Interviewer: The target is the archaeal large ribosomal subunit protein uL1, or possibly one domain of it: MELKELIKMVKEAKEKAKRRNFKQALELILTFNDLGLKKESLNINEVVKLPNPLSKSSKICVIADGDLNIRAQKAKADLVLNSIDLERLATRKREARKLSKEYDFFLAEATLMPKIGKILGPFLGPKGKMPSPLTSSSPLENIIQNLKGSIRVRTRGQYSIACKIGEEDLEDNKIAENALAVISVLEKKLPYGKKNIKNLIIKETMGRPIKVKVEV

The starting design is a 65-residue minibinder: MSEYEKEMEEILKPQREQAERGEFTSEDFDAFEDFMMLMMFEKGYSPSQRREVRDYIRRTKREVQ

What is the site like?

Designer: A helical stretch of the target, from A110 to G125, lies beside M130, P131 and P133, with N43 and N45 nearby. It mixes nonpolar side chains, glycines and lysines. Those asparagines and all residues numbered above 100 belong to the target. Every structure and outcome here is computed, not measured.

Interviewer: Does A31Y+F35Y undermine the starting binder?

Designer: Yes, it is predicted to do worse. Both changes put tyrosines on binder helix 2, but neither design can be placed reliably on the target, so no contacts explain the loss. The start remains our baseline, the design on which changes are made.

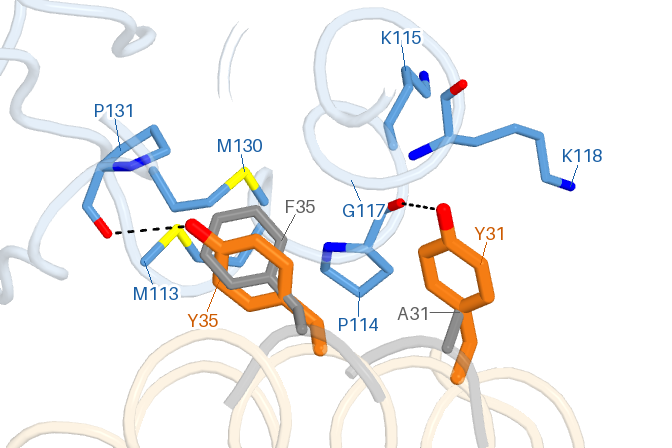
A31Y+F35Y near target M113, P114 and M130, with old side chains gray, new ones orange and target residues blue. The close-ups each come from a single predicted structure, whose polar contacts are dashed; the text goes by what most predictions agree on, which may be fewer bonds.

Interviewer: Does binding get worse or better with Q15F+E42Q?

Designer: Better, the prediction says, and the binder now has a defined placement. On helix 2, Q42 hydrogen-bonds to the backbone of target G125 and rests against G128 and M130. F15, on helix 1, makes no consistent contact. An amide can donate a hydrogen bond where glutamate cannot, which may help, but neither change is tested alone. Both enter the baseline.

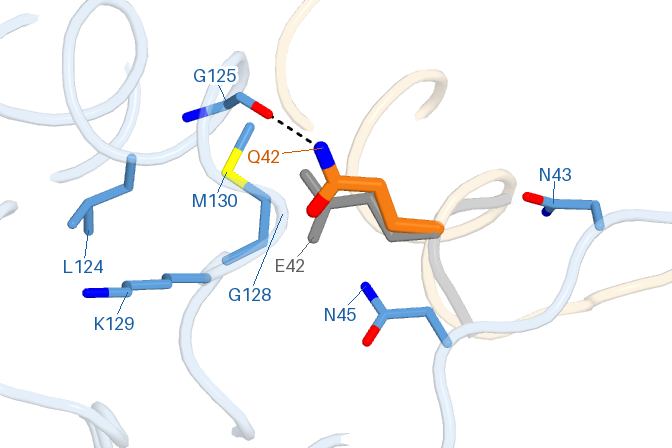
E42Q with target G125, G128 and M130.

Interviewer: Does Q18F+F35R improve recognition of the target?

Designer: No, predicted recognition is far worse. In the baseline, binder Q18 only grazes target P114, while F35 nestles among M113, I116, G117, G121, M130 and P131. The variant has no reliable placement. Burying a charged arginine in that nonpolar patch is plausibly costly, though Q18F may contribute.

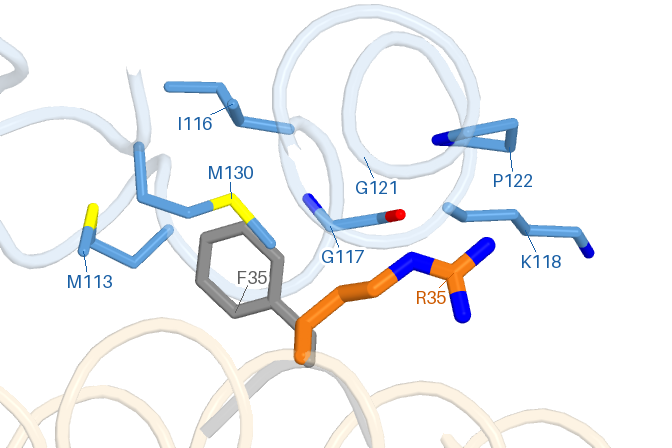
F35R laid onto the earlier pose, with target M113, I116 and M130.

Interviewer: Does A31K undermine what the baseline does well?

Designer: No, it builds on it, with a large predicted gain, and is kept. Neither alanine nor lysine at this helix 2 position steadily touches the target. Elsewhere, binder F24 gains packing against target K118, and binder K43 meets P133 while losing its hydrogen bond to S132. Binder D28 loses its salt bridge to K118, and L38 leaves G125. These mixed shifts don't clearly explain the gain.

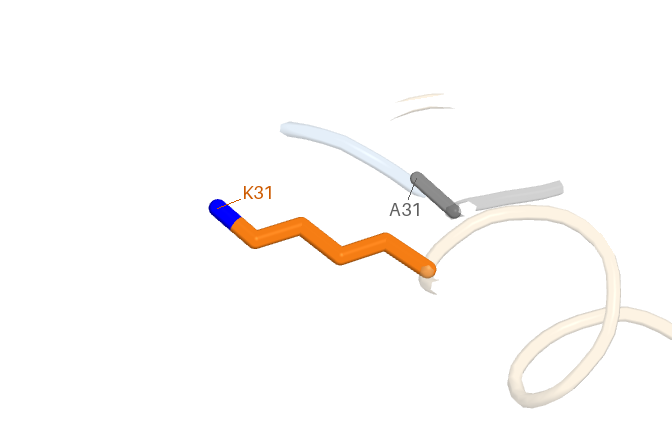
A31K, with no target residue near enough to draw.

Interviewer: Is binding worse or better with I11V?

Designer: Far worse, by prediction. I11, on binder helix 1, touches target A110, M113 and P133. Valine keeps the first two but loses P133. Both side chains are branched and nonpolar, so the reach of isoleucine's extra carbon probably matters.

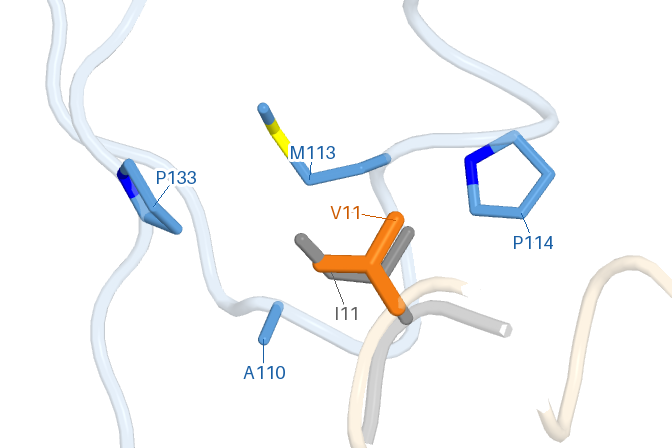
I11V with target A110, M113 and P133.

Interviewer: Does F35W give better recognition?

Designer: No, modelled recognition drops sharply, and the binder can no longer be placed with confidence. Tryptophan is aromatic too, but bulkier. Target G117 and G121 have no side chains, and I infer that they leave a hollow beside the methionines that fits phenylalanine's single ring more comfortably.

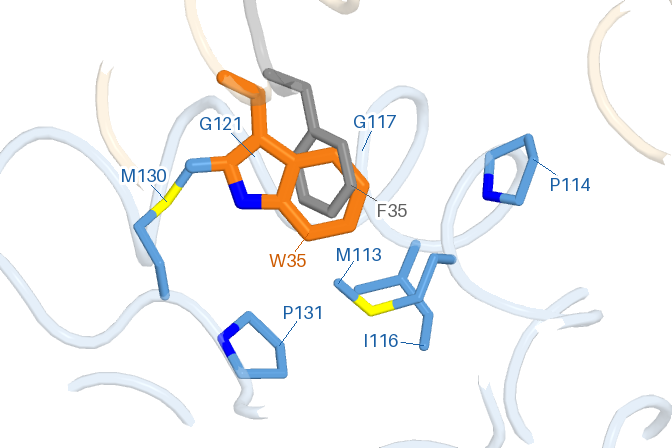
F35W with target M113, G117, G121 and M130.

Interviewer: Does M39F+F41M undercut the baseline?

Designer: No, it is predicted to improve on it. On helix 2, F39 keeps methionine's contacts with target M113 and M130 and adds P133. F41 only brushes target N43, and M41 has no lasting contact. Binder K31, L38 and Q42 gain packing against target K118, G125 and N45 respectively, while binder I11 loses A110 and K43 loses P133. A flat ring may cover the methionine and proline surface better, but the credit belongs to the pair, and both carry forward.

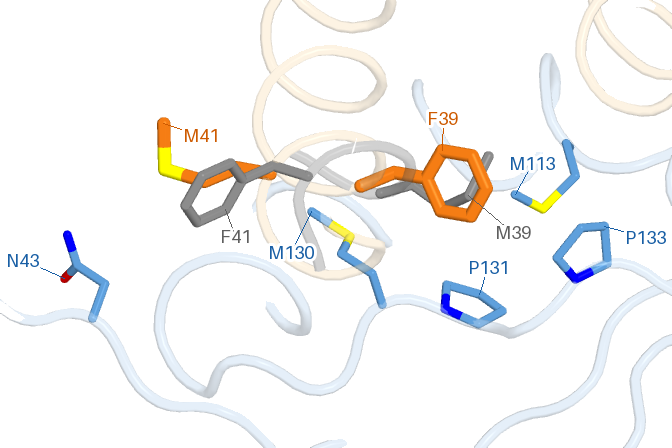
M39F+F41M with target N43, M113, M130 and P133.

Interviewer: Which way does binding go with K31R+F35M?

Designer: It is expected to be much worse. Binder position 31 moves from target K118 to P122, and M35 lacks the ring's contacts with I116 and G121. The whole binder shifts: E10 gains hydrogen bonds to target S136, I11 trades M113 for A110, and E7 and F15 come away from P133 and P114. Flexible methionine may seat the helix less well, though arginine could also drive the shift.

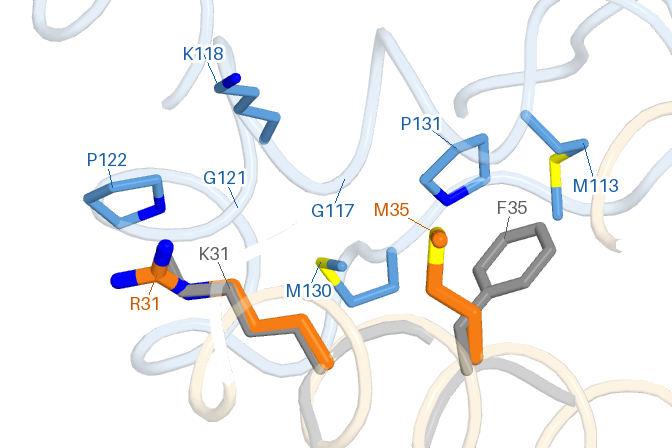
K31R+F35M, the old binder laid onto the new pose, with target K118, P122 and M130.

Interviewer: Does P14D+Q18F improve recognition?

Designer: No, computed recognition worsens greatly. In the baseline's helix 1, P14 rests on target T111, and Q18 lightly touches T111, P114 and K115. With a charge at one position and a bulky ring at the other, no dependable pose emerges, and I can't separate their effects.

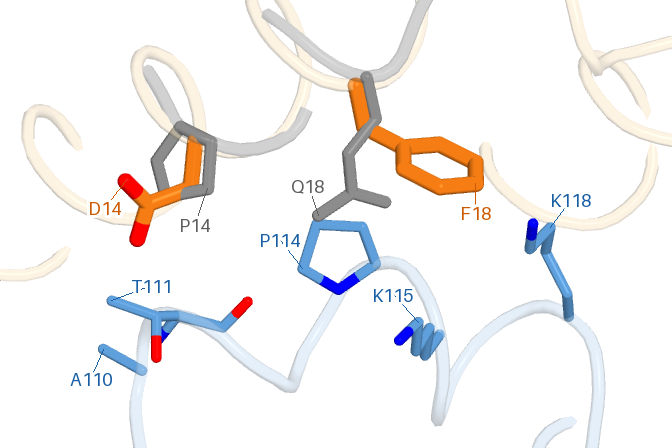
P14D+Q18F laid onto the earlier pose, with target T111, P114 and K115.

Interviewer: Does P14Q+F39P undermine the existing fit?

Designer: Yes, severely, in the prediction. Binder Q14 keeps target T111 and adds P114, but P39 holds only M130, giving up M113 and P133. Binder L38 loses G125, and Q42 loses both its packing against M130 and its hydrogen bond to that residue's backbone. Proline removes the ring's broad surface and may distort helix 2, although P14Q could share the blame.

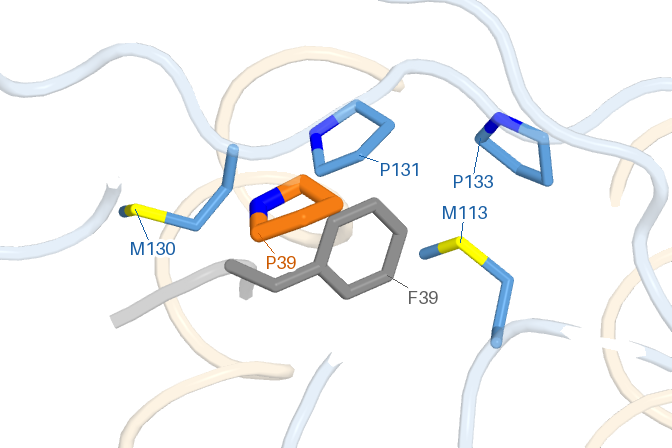
F39P with target M113, M130 and P133.

Interviewer: Is binding worse or better with Q18K+F35Y?

Designer: Far worse is the prediction, with no trustworthy placement. Tyrosine adds a hydroxyl where binder F35 meets a largely nonpolar surface, and lysine brings a positive charge near target K115. Either could be unfavorable.

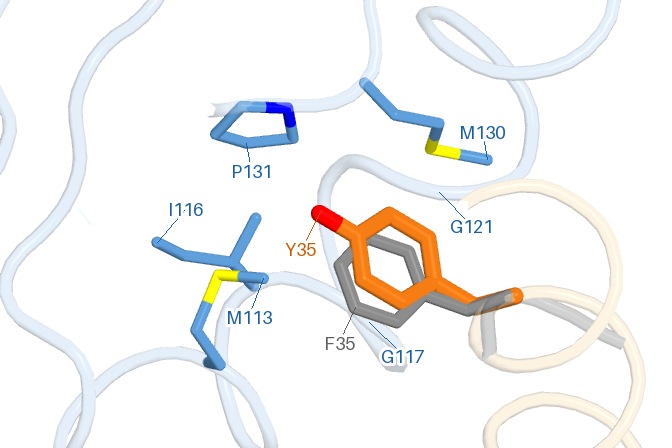
F35Y laid onto the earlier pose, with target I116, G121 and P131.

Interviewer: Does P14N alone improve recognition?

Designer: No, predicted recognition falls a long way. N14 touches target T111 just as proline does, and binder I11 even regains A110, so the contacts don't account for it. Proline's rigid, nonpolar ring may shape this part of helix 1 in a way asparagine cannot.

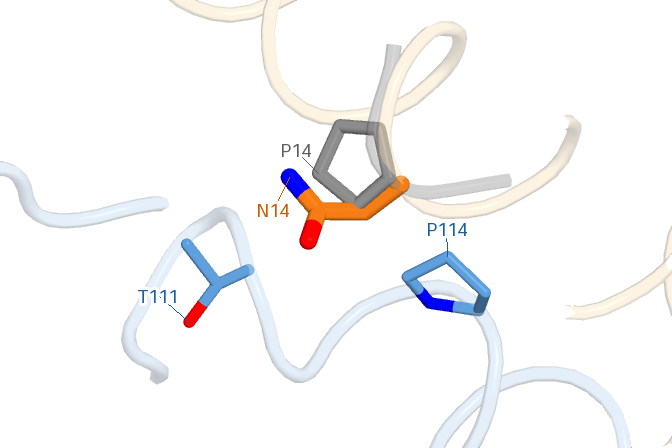
P14N with target T111 and P114.

Interviewer: Does P14A+F35L undermine the baseline?

Designer: Yes, the computed loss is large, and the pose becomes uncertain. Both replacements are nonpolar, but alanine lacks the proline ring that meets target T111, and leucine lacks the flat face lying over G117 and G121. Hydrophobicity alone seems insufficient for at least one of these positions.

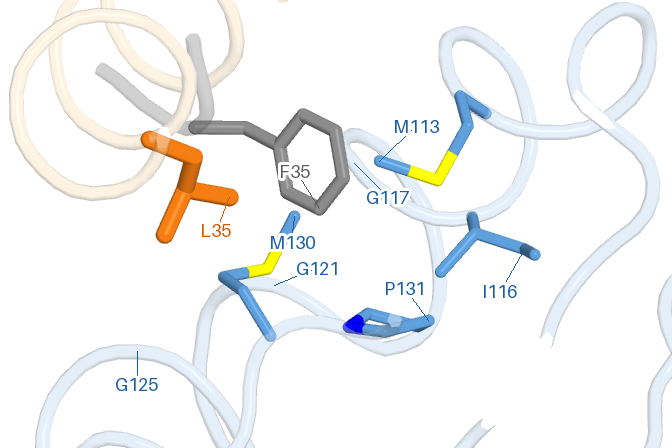
F35L with target M113, G117, G121 and M130.

Interviewer: Does binding get worse or better with D28Y+F35Q?

Designer: Much worse, as modelled, with no settled placement. On helix 2, D28Y removes a negative charge beside target K118, while F35Q puts a polar amide into the nonpolar patch. Both are plausible costs.

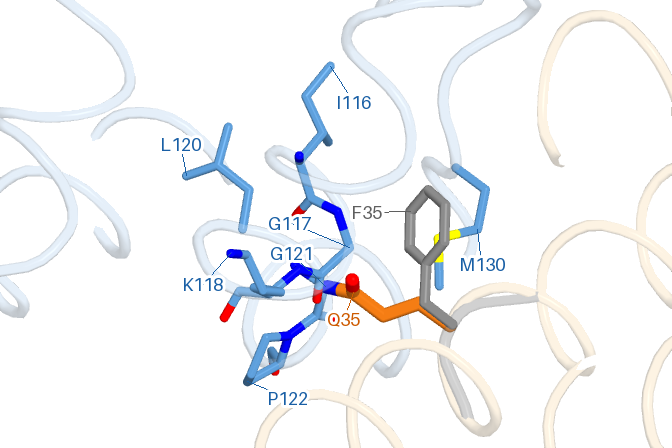
F35Q laid onto the earlier pose, with target I116, G117 and G121.

Interviewer: Does E10P+Q18E confer better recognition?

Designer: Yes, predicted recognition improves. On helix 1, P10 keeps glutamate's contact with target T135 and adds A110, which binder I11 also regains. E18 turns glutamine's glancing contacts into a salt bridge with target K115. Added nonpolar packing and charge pairing may both help, though their shares are unknown. This becomes the baseline.

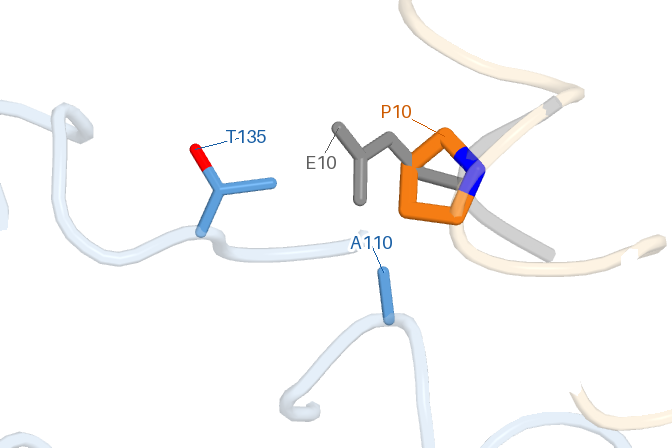
E10P with target A110 and T135.

Interviewer: Does D28Q+F32Y undermine that baseline?

Designer: Yes, heavily, by prediction. Both helix 2 positions keep their target partners, K118 for 28 and P114 for 32. Binder P14 and E18 gain packing against P114, and E18 adds a salt bridge to K118, but E7 loses P133, and P10 and I11 lose A110. Loosening the early part of helix 1 may outweigh the gains; which change causes it is unclear.

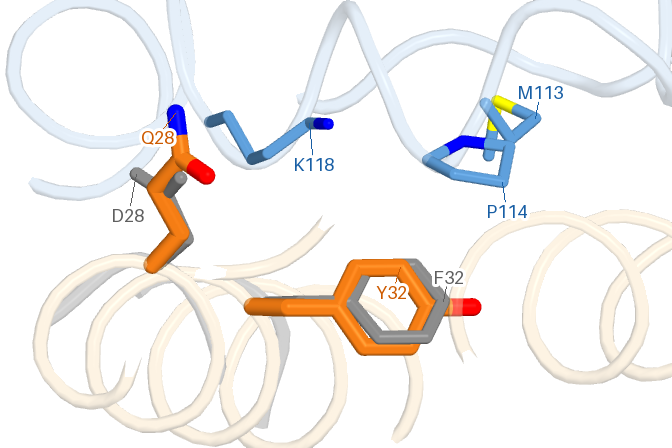
D28Q+F32Y with target M113, P114 and K118.

Interviewer: Is binding worse or better with F15Y+K31E?

Designer: It is predicted to be far worse. Binder Y15 still lies against target P114, but F24 loses that contact. Where K31 packs against target K118, E31 only skims G117, K118 and P122, forming no salt bridge despite its opposite charge. Lysine's longer chain may pack better, or the new hydroxyl may disturb the rings around P114.

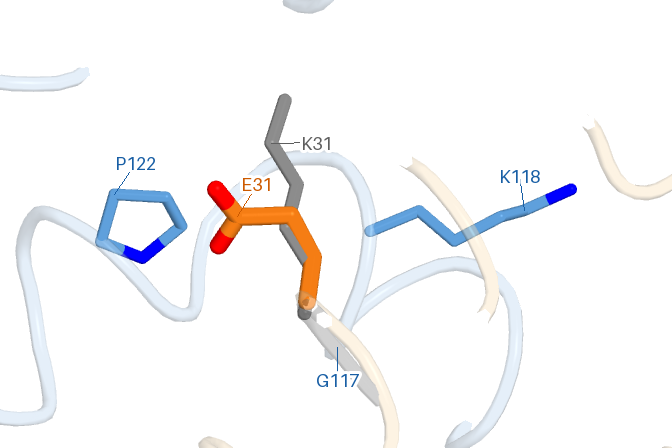
K31E with target G117, K118 and P122.

Interviewer: Which design comes out best overall?

Designer: The one carrying E10P+Q15F+Q18E+A31K+M39F+F41M+E42Q. It is predicted to be far better than the start, with a confidently modelled interface. Its sequence is: MSEYEKEMEPILKPFREEAERGEFTSEDFDKFEDFMMLFMMQKGYSPSQRREVRDYIRRTKREVQ

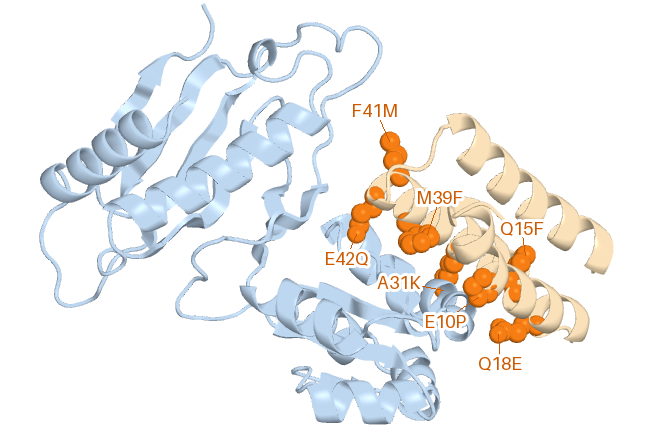
The whole final complex, target pale blue and binder pale orange, with side chains that differ from the start as orange spheres.

Interviewer: What does this target want from a binder?

Designer: The predictions favor a closely fitted nonpolar center. Binder F35 lies over target G117 and G121, between M113 and M130, while F39 and I11 cover M113 and P133. Binder F15, F24 and F32 surround target P114, and the prolines at 10 and 14 meet A110, T135 and T111.

Around that center, they favor an acid at binder 18 for target K115, and an amide at 42 to hydrogen-bond with target N45 and the M130 backbone. Target K118 is met by binder F24, D28, K31 and the backbone of E23.

The clearest things to avoid are the changes that lose alone: shortening I11 to valine, enlarging F35 to tryptophan and replacing P14 with asparagine. Every other replacement tried at 14 or 35 also fares worse, as do proline at 39 and tyrosine at 15 or 32, but those come paired with other changes, so their individual costs are less certain.